Interviewer: A tyrosine on a loop of the target meets both helices of our 64-residue minibinder. The target is a NusA-like transcription termination signal-binding factor from Candidatus Woesearchaeota.

Its sequence is: MVAMVKITYTQELMGTMALFDRVTHVSLKDCFEDKNQLLTFVVDAQDIGRAIGKQAVCVKRLEQLLKRKVRVLGFHADVREFVKYVIYPLQVAVIELENGILYLKDEDRKTKSLLIGRNAQNLRNTEATIQRFFPEITEVKVE

The binder starts as: MSYKEEAKKLIEEALEILNKLQSREAARKLLKIYKEFEGKANKEYVERLQKILEEFKEKERKQQ

A model of the two together, with the target as the first chain:
Amino acid sequence: MVAMVKITYTQELMGTMALFDRVTHVSLKDCFEDKNQLLTFVVDAQDIGRAIGKQAVCVKRLEQLLKRKVRVLGFHADVREFVKYVIYPLQVAVIELENGILYLKDEDRKTKSLLIGRNAQNLRNTEATIQRFFPEITEVKVE
Amino acid sequence: MSYKEEAKKLIEEALEILNKLQSREAARKLLKIYKEFEGKANKEYVERLQKILEEFKEKERKQQ
């Protein structure tokens, strides 16, 4: 049985979310720290460009104000499309969903190695990010 | 208790229940109030926080 990803909000996160709104003027879907402690802002996929800003001005401003690296992530209601945003800039040839398992398929060994990362750290992080929004996904596999 | 102190306590109570609800929709409602009154600890802010806190309590009761 796979442990469910828990959603937790703090006063610090509420303040961070409010700051994102002031800087970007983009509606925020969610804000959390991923498994690598990277502060992650989630917006509708169609709003990513506005949230990042011209020449990444909004992201740079957020990083300056928060004094930490940030990530802006696009949300899509189809998990097969959502995972494309989660693994960006990496790309895979085929994405399949079967029995709650999301398969990322590619023949390129280097791409697969980067998706998995050292000790599967990147894969586990991708998996947790997916599960936060799509709890029906029990596992992400690279093939 | 000042409005600032009361608002801080209400936000803490609301967050405790919010985290039990596991609802992004509820989080966005709280965020909307927080953004509207950021930096303004007045009676209206406290009243809005009291209302959302009651809403969260009702949602928690319905989950039981």
């Amino acid at each position: 049985m796979v442990a469910m990803v828990k959603i937790t909000y703090t006063q610090e996160l509420m303040g961070t979310m409010a700051l994102f709104d002031r800087v970007t003027h983009v509606s925020l879907k969610d804000c959390f720290e991923d498994k690598n402690q990277l502060l992650t802002f989630v917006v509708d996929a169609q709003d990513i460009g506005r949230a990042i800003g011209k020449q990444a001005v909004c992201v740079k401003r957020l990083e300056q104000l928060l004094k930490r690296k940030v990530r802006v992530l696009g949300f899509h209601a189809d998990v097969r499309e959502f995972v494309k945003y989660v693994i960006y800039p990496l790309q895979v040839a085929v994405i399949e969903l079967e029995n709650g398992i999301l398969y990322l398929k590619d023949e390129d060994r280097k791409t697969k190695s980067l998706l998995i990362g050292r000790n599967a750290q990147n894969l586990r992080n991708t998996e947790a990010t997916i599960q936060r929004f799509f709890p029906e996904i029990t596992e992400v596999k690279v093939e | 208790m000042s409005y600032k102190e009361e608002a801080k306590k209400l936000i803490e109570e609301a967050l405790e229940i919010l985290n039990k609800l596991q609802s992004r929709e509820a989080a966005r409602k709280l965020l909307k109030i927080y953004k509207e009154f950021e930096g303004k600890a007045n009676k209206e802010y406290v009243e809005r926080l009291q209302k959302i806190l009651e809403e969260f309590k009702e949602k928690e009761r319905k989950q039981q």

Designer: That residue is the target's Tyr9. Every structure and binding outcome here is computed, not measured. Each step makes swaps in the incumbent, the best design so far.

Interviewer: On the binder's second helix, Leu30 touches target Met14, and in the following loop Glu38 forms a salt bridge with target Arg22. Is L30M with E38D likely to harm binding?

Designer: Yes, likely harmful, so the incumbent stays. Met30 still touches target Met14, but Asp38 loses the bridge, perhaps for lack of reach, and binder Leu15 leaves target Tyr9. Either swap could be responsible.

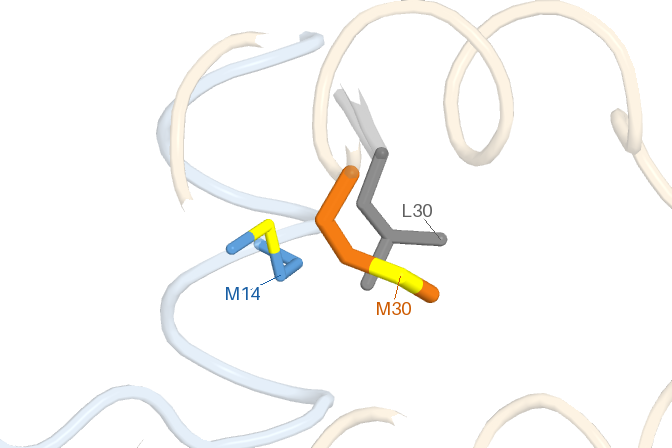
L30M beside target Met14, with the old side chain gray, the new one orange and target residues blue. Dashes in these pictures mark polar contacts in a single prediction; the text follows the consensus of the predictions, so the two can differ.

Interviewer: Binder Leu15, on the first helix, lies against target Tyr9, Thr10, Gln11 and Met14. Leu31, on the second, covers target Met14, Met17 and Ala18. Is binding preserved, improved or reduced after L15A with L31F?

Designer: Greatly reduced, in the prediction, and both are dropped. No reliable bound arrangement emerges, so there are no contacts to read. Alanine may leave too little side chain to bury against the target.

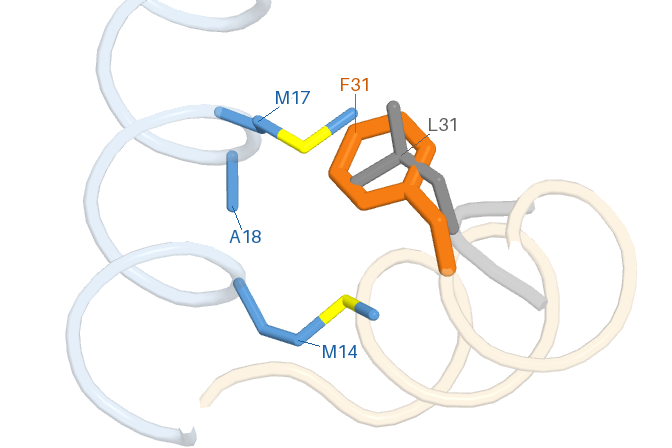
L31F with target Met14, Met17 and Ala18.

Interviewer: On the first helix, Ile11 rests against target Gln11, which Glu12 only grazes. Is the I11V, E12D variant a stronger binder than the incumbent?

Designer: No, it is predicted to be equivalent and is not kept. Val11 holds the contact, Asp12 hydrogen-bonds to target Gln11, and binder Arg28 bonds to the backbone of target Lys29. The added bonds bring no evident gain.

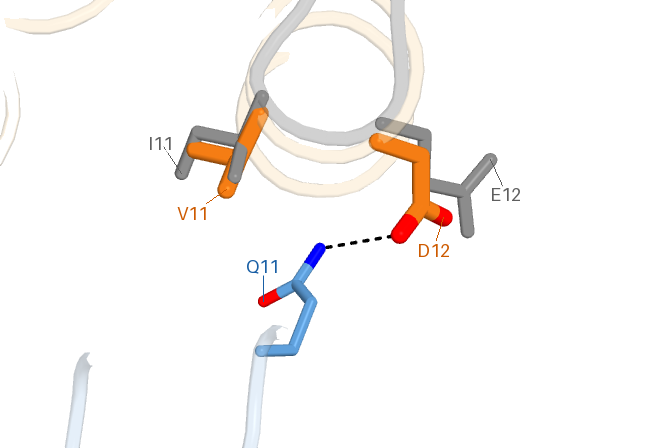
I11V and E12D with target Gln11.

Interviewer: Binder Leu30 touches target Met14, while Ala41, in a loop, has no lasting contact. Does L30F with A41P cost us anything?

Designer: No cost; modelled binding holds, and the incumbent stays. Phe30 still meets target Met14, and Pro41 stays clear. Binder Tyr34 gains a bond to the backbone of target Gln11, but it and Lys35 lose some packing, so the changes may cancel.

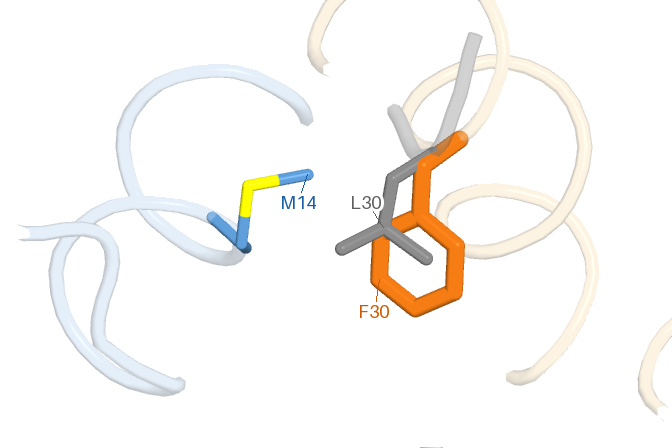
L30F with target Met14.

Interviewer: In the binder's first loop, Gln22 touches target Lys6 and Ile7, bonding to the latter's backbone. Arg24, on the second helix, meets target Phe133, bridges to Asp30 and bonds to the backbone of Arg132, close to that residue's like charge. Would Q22D with R24Q improve our hit?

Designer: No, a large predicted setback, and we drop it. Asp22 touches only target Lys6, and Gln24 just brushes target Ala3. Losing the backbone bonds and the bridge together probably loosens this end.

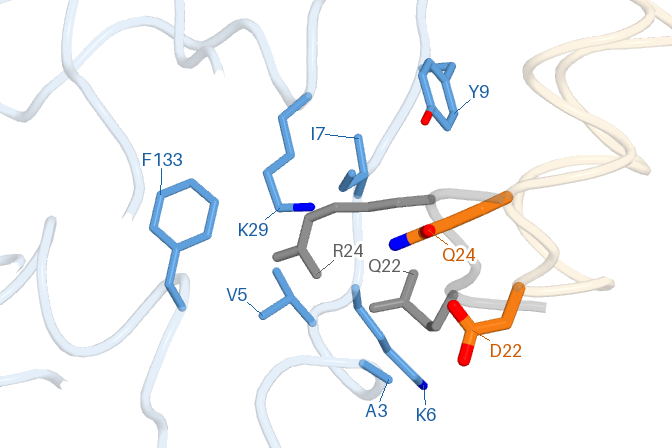
R24Q and Q22D with target Ala3, Lys6, Ile7 and Phe133.

Interviewer: Leu18, on the binder's first helix, leans on target Tyr9. Is L18V alone likely to be harmful?

Designer: No, likely beneficial, and it becomes the incumbent. Val18 still touches target Tyr9, so the contacts don't explain the gain. A smaller side chain may let the ring settle more comfortably.

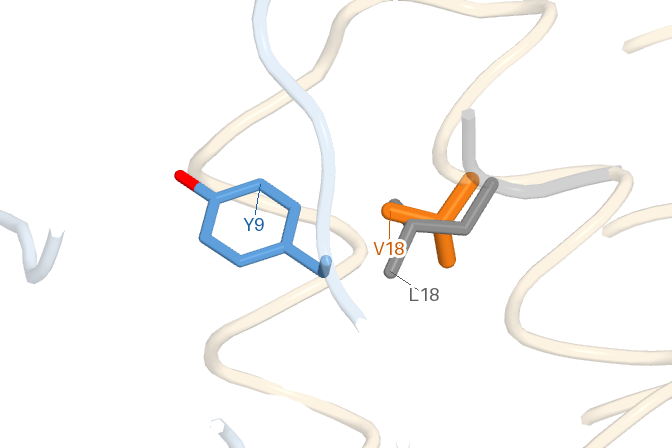
L18V with target Tyr9.

Interviewer: Lys9, on the first helix, has no stable target contact, and binder Leu31 covers target Met14, Met17 and Ala18. Is binding preserved, improved or reduced after K9E with L31F?

Designer: Improved, by prediction, and both carry forward. Phe31 covers the same patch, although binder Arg24 loses its bridge to target Asp30 and its closeness to the charge of target Arg132. Methionines often pack well around aromatic rings, but K9E may share the credit. This also points to L15A as the earlier problem.

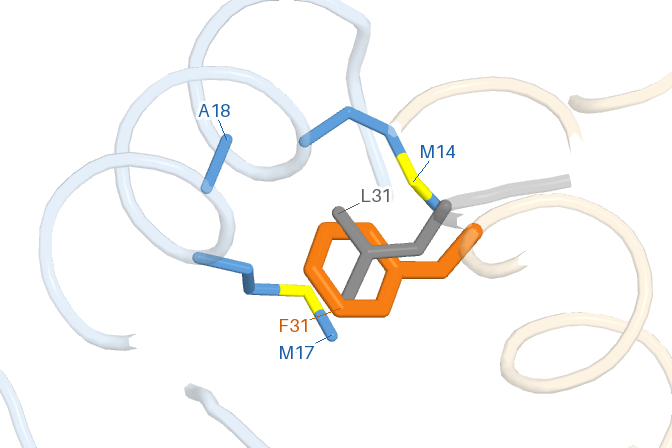
L31F against target Met14, Met17 and Ala18.

Interviewer: Binder Gln22 bonds to the backbone of target Ile7, and Glu38 pairs with target Arg22. Is the Q22I, E38Q variant stronger than the incumbent?

Designer: No, it is computed to be far weaker and is discarded. Ile22 touches target Ile7, but its side chain cannot hydrogen-bond, and neutral Gln38 loses the bridge. Their effects can't be separated here.

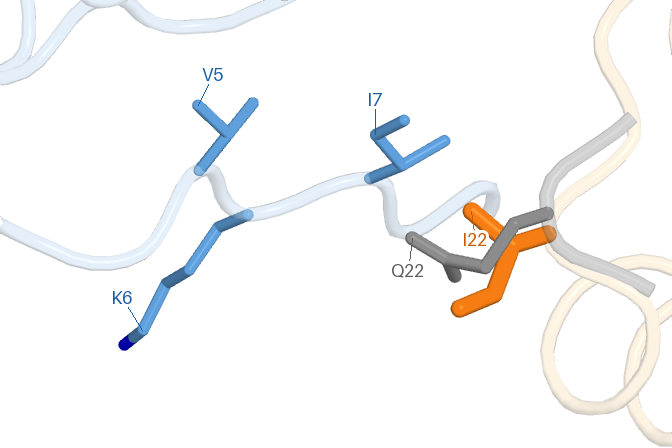
Q22I with target Val5, Lys6 and Ile7.

Interviewer: Take Gln22 again, with its bond to target Ile7, and second-helix Lys35, which bridges to target Asp21. Does Q22S with K35Y cost us anything?

Designer: Yes, much predicted binding is lost, so neither stays. Ser22 keeps the backbone bond, Tyr35 hydrogen-bonds to target Asp21, and binder Arg24 regains its bridge, but Val18 leaves target Tyr9. That lost packing or the missing charge at 35 may be the cause.

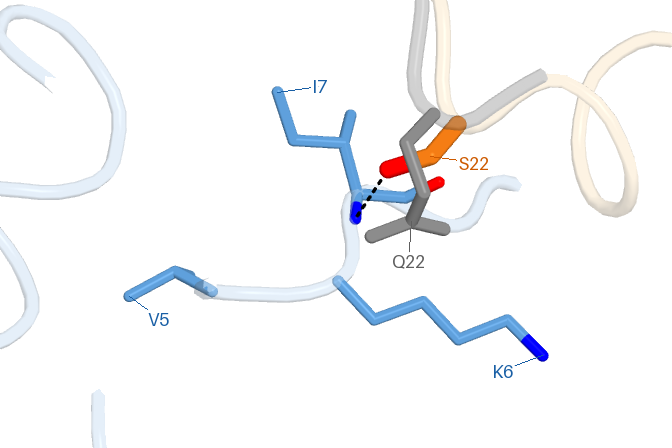
Q22S with target Val5, Lys6 and Ile7.

Interviewer: Binder Val18 and Ala27 meet target Tyr9 from different helices. Would adopting V18M with A27L improve our hit?

Designer: No, a predicted setback, so the incumbent stands. Both still touch target Tyr9, and Leu27 also reaches target Met17. The added bulk may crowd the ring, which fits the earlier gain from valine.

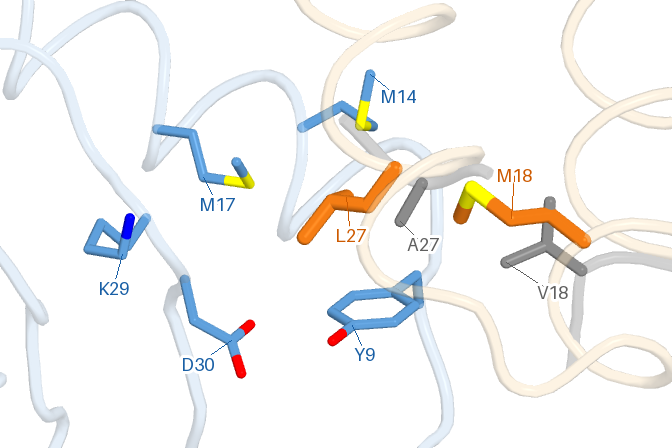
A27L and V18M with target Tyr9, Met14 and Met17.

Interviewer: In the incumbent, Glu12 hydrogen-bonds to target Gln11. Is E12D by itself likely to be harmful?

Designer: No, likely neutral, and Glu12 remains. Asp12 keeps the bond and rests against target Gln11, so either length of acid seems to serve.

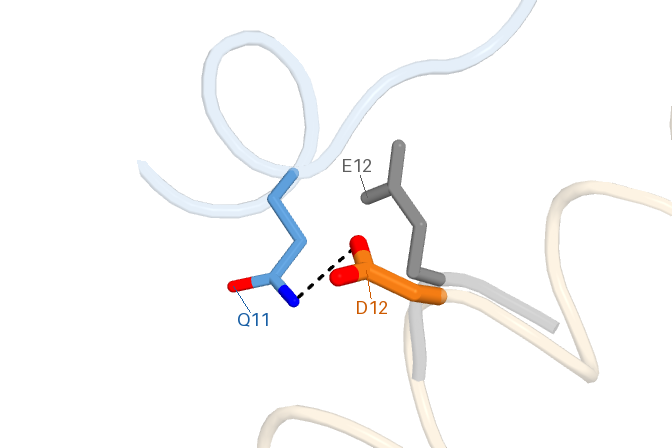
E12D with target Gln11.

Interviewer: Besides that Glu12 bond, binder Arg24 touches target Asp30 and Phe133 and bonds to the backbone of target Arg132. Is binding preserved, improved or reduced after E12F with R24K?

Designer: Preserved, as modelled, with no change of incumbent. Lys24, also long and positive, reproduces arginine's contacts. Phe12 only skims target Gln11, suggesting that the bond there is dispensable.

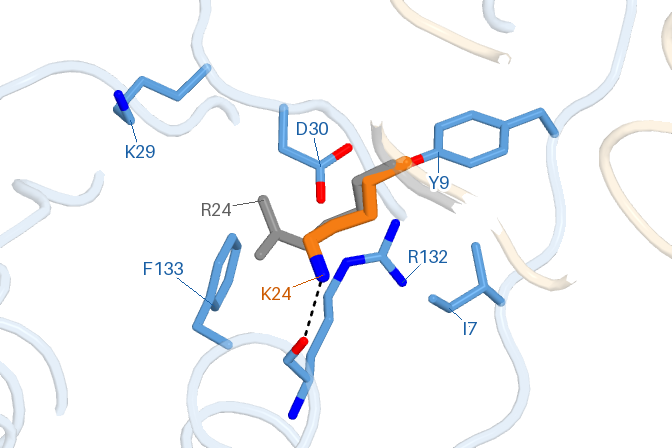
R24K with target Asp30, Arg132 and Phe133.

Interviewer: Q22M with R24W replaces the binder's links to the backbones of target Ile7 and Arg132. Is that variant stronger?

Designer: No, it is expected to be equivalent and is not adopted. Both bonds go, but Met22 lies against target Lys6 and Ile7, and Trp24 against target Lys29 and Phe133. Binder Arg28 gains bonds to target Ser27 and the backbone of target Leu28. These contacts plausibly compensate.

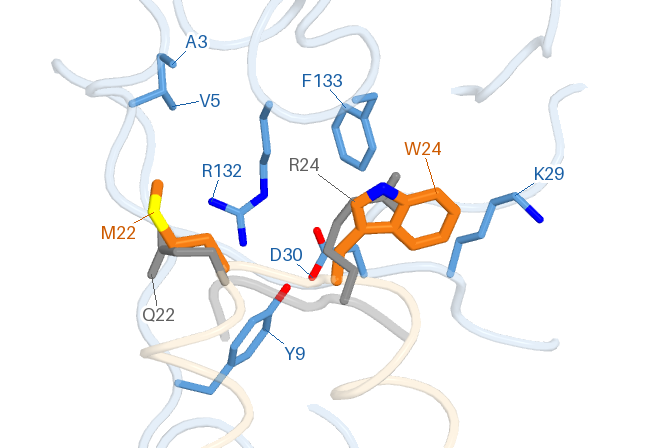
R24W and Q22M with target Val5, Lys29 and Phe133.

Interviewer: Binder Leu15 now sits against target Tyr9, Thr10 and Gln11, while Gln22 holds target Ile7. Does L15Y with Q22I cost us anything?

Designer: Yes, a great deal of predicted binding, and both are dropped. The binder has no dependable placement. Tyrosine may be too bulky at 15, but Q22I also appears in an earlier large loss.

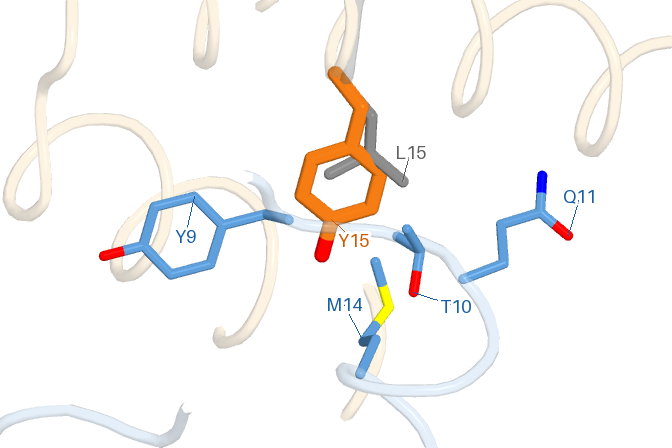
L15Y with target Tyr9, Thr10, Gln11 and Met14.

Interviewer: E12M with L15E changes the same leucine beside target Tyr9, plus the glutamate bonded to target Gln11. Would that improve our hit?

Designer: No, a severe computed setback, also discarded. Again no convincing complex forms. Since position 12 tolerates other swaps, the likelier cause is a charge placed where leucine buries a nonpolar surface.

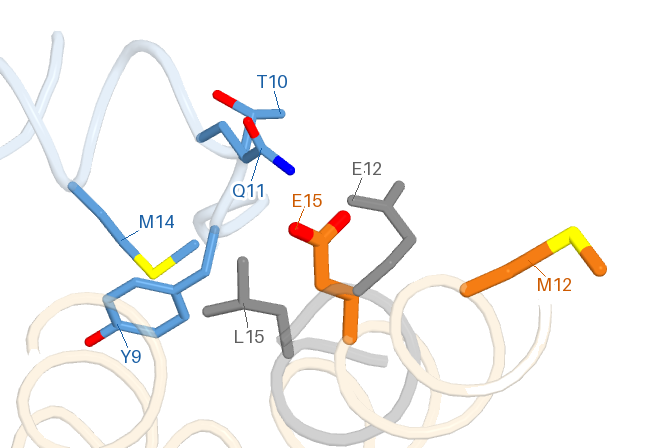
L15E and E12M with target Tyr9, Thr10, Gln11 and Met14.

Interviewer: The binder's own Lys29, on the second helix, has no lasting target contact, and its Glu38 bridges to target Arg22. Is K29E with E38P likely to be harmful?

Designer: No, likely beneficial, and this becomes the incumbent. Neither new residue holds on to the target, so the bridge is evidently expendable. Binder Asn19 gains packing against target Tyr9, while Lys35 loses some against target Asp21. Proline might stiffen the loop, or Glu29 improve the charge balance, but the contacts don't settle it.

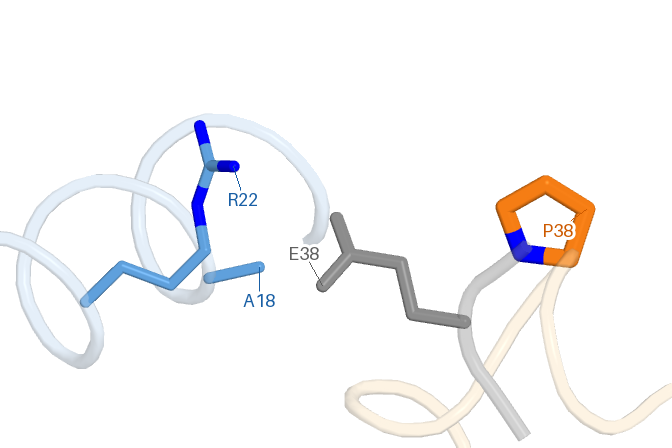
E38P with target Ala18 and Arg22.

Interviewer: Binder Arg24 engages target Asp30, Arg132 and Phe133, and Phe31 covers target Met14, Met17 and Ala18. Is binding preserved, improved or reduced after R24N with F31H?

Designer: Sharply reduced, in the prediction, so the incumbent stays. Asn24 merely grazes its surroundings, His31 keeps only target Met17, and binder Lys8 and Ile11 let go of target Gln11. Asparagine is probably too short and histidine too polar, though neither is tested alone.

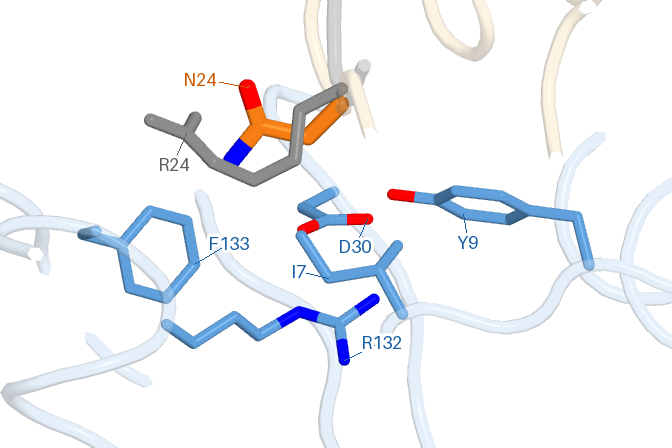
R24N with target Tyr9, Asp30, Arg132 and Phe133.

Interviewer: Which design comes out best overall?

Designer: The one carrying K9E, L18V, K29E, L31F and E38P. It is predicted to bind far better than the start, with a confidently modelled interface.

Its sequence is: MSYKEEAKELIEEALEIVNKLQSREAARELFKIYKEFPGKANKEYVERLQKILEEFKEKERKQQ

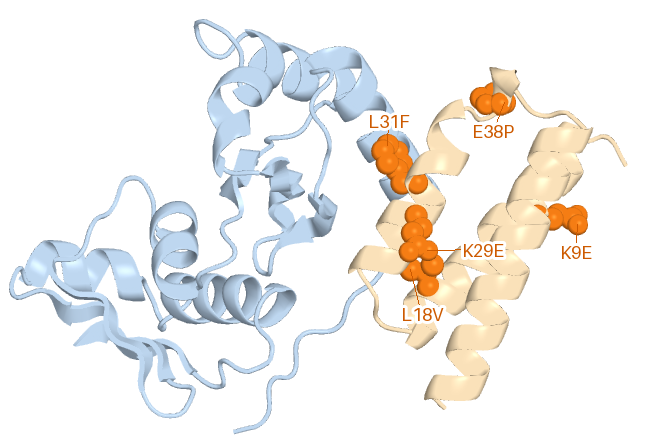
The whole final complex, with the target pale blue, the binder pale orange and side chains that differ from the start as orange spheres.

Interviewer: So what does this target want from a binder?

Designer: The predictions favor a close nonpolar fit around target Tyr9, with leucine at binder position 15, compact valine at 18 and alanine at 27. They also favor phenylalanine at 31 over target Met14, Met17 and Ala18, though that gain comes with a partner swap. Around this core, binder Asn19 and Gln22 bond to the target's backbone, and Lys35 pairs with target Asp21.

Position 24 seems to need a side chain large enough to lie against target Phe133: arginine, lysine or, alongside Met22, tryptophan. Position 12 is tolerant, and 38 needs no salt bridge. Mostly on the evidence of paired swaps, the predictions advise against tiny, bulky or charged residues at 15, extra bulk at 18 and 27 together, shorter amides at 24, histidine at 31, tyrosine at 35, and aspartate, serine or isoleucine at 22.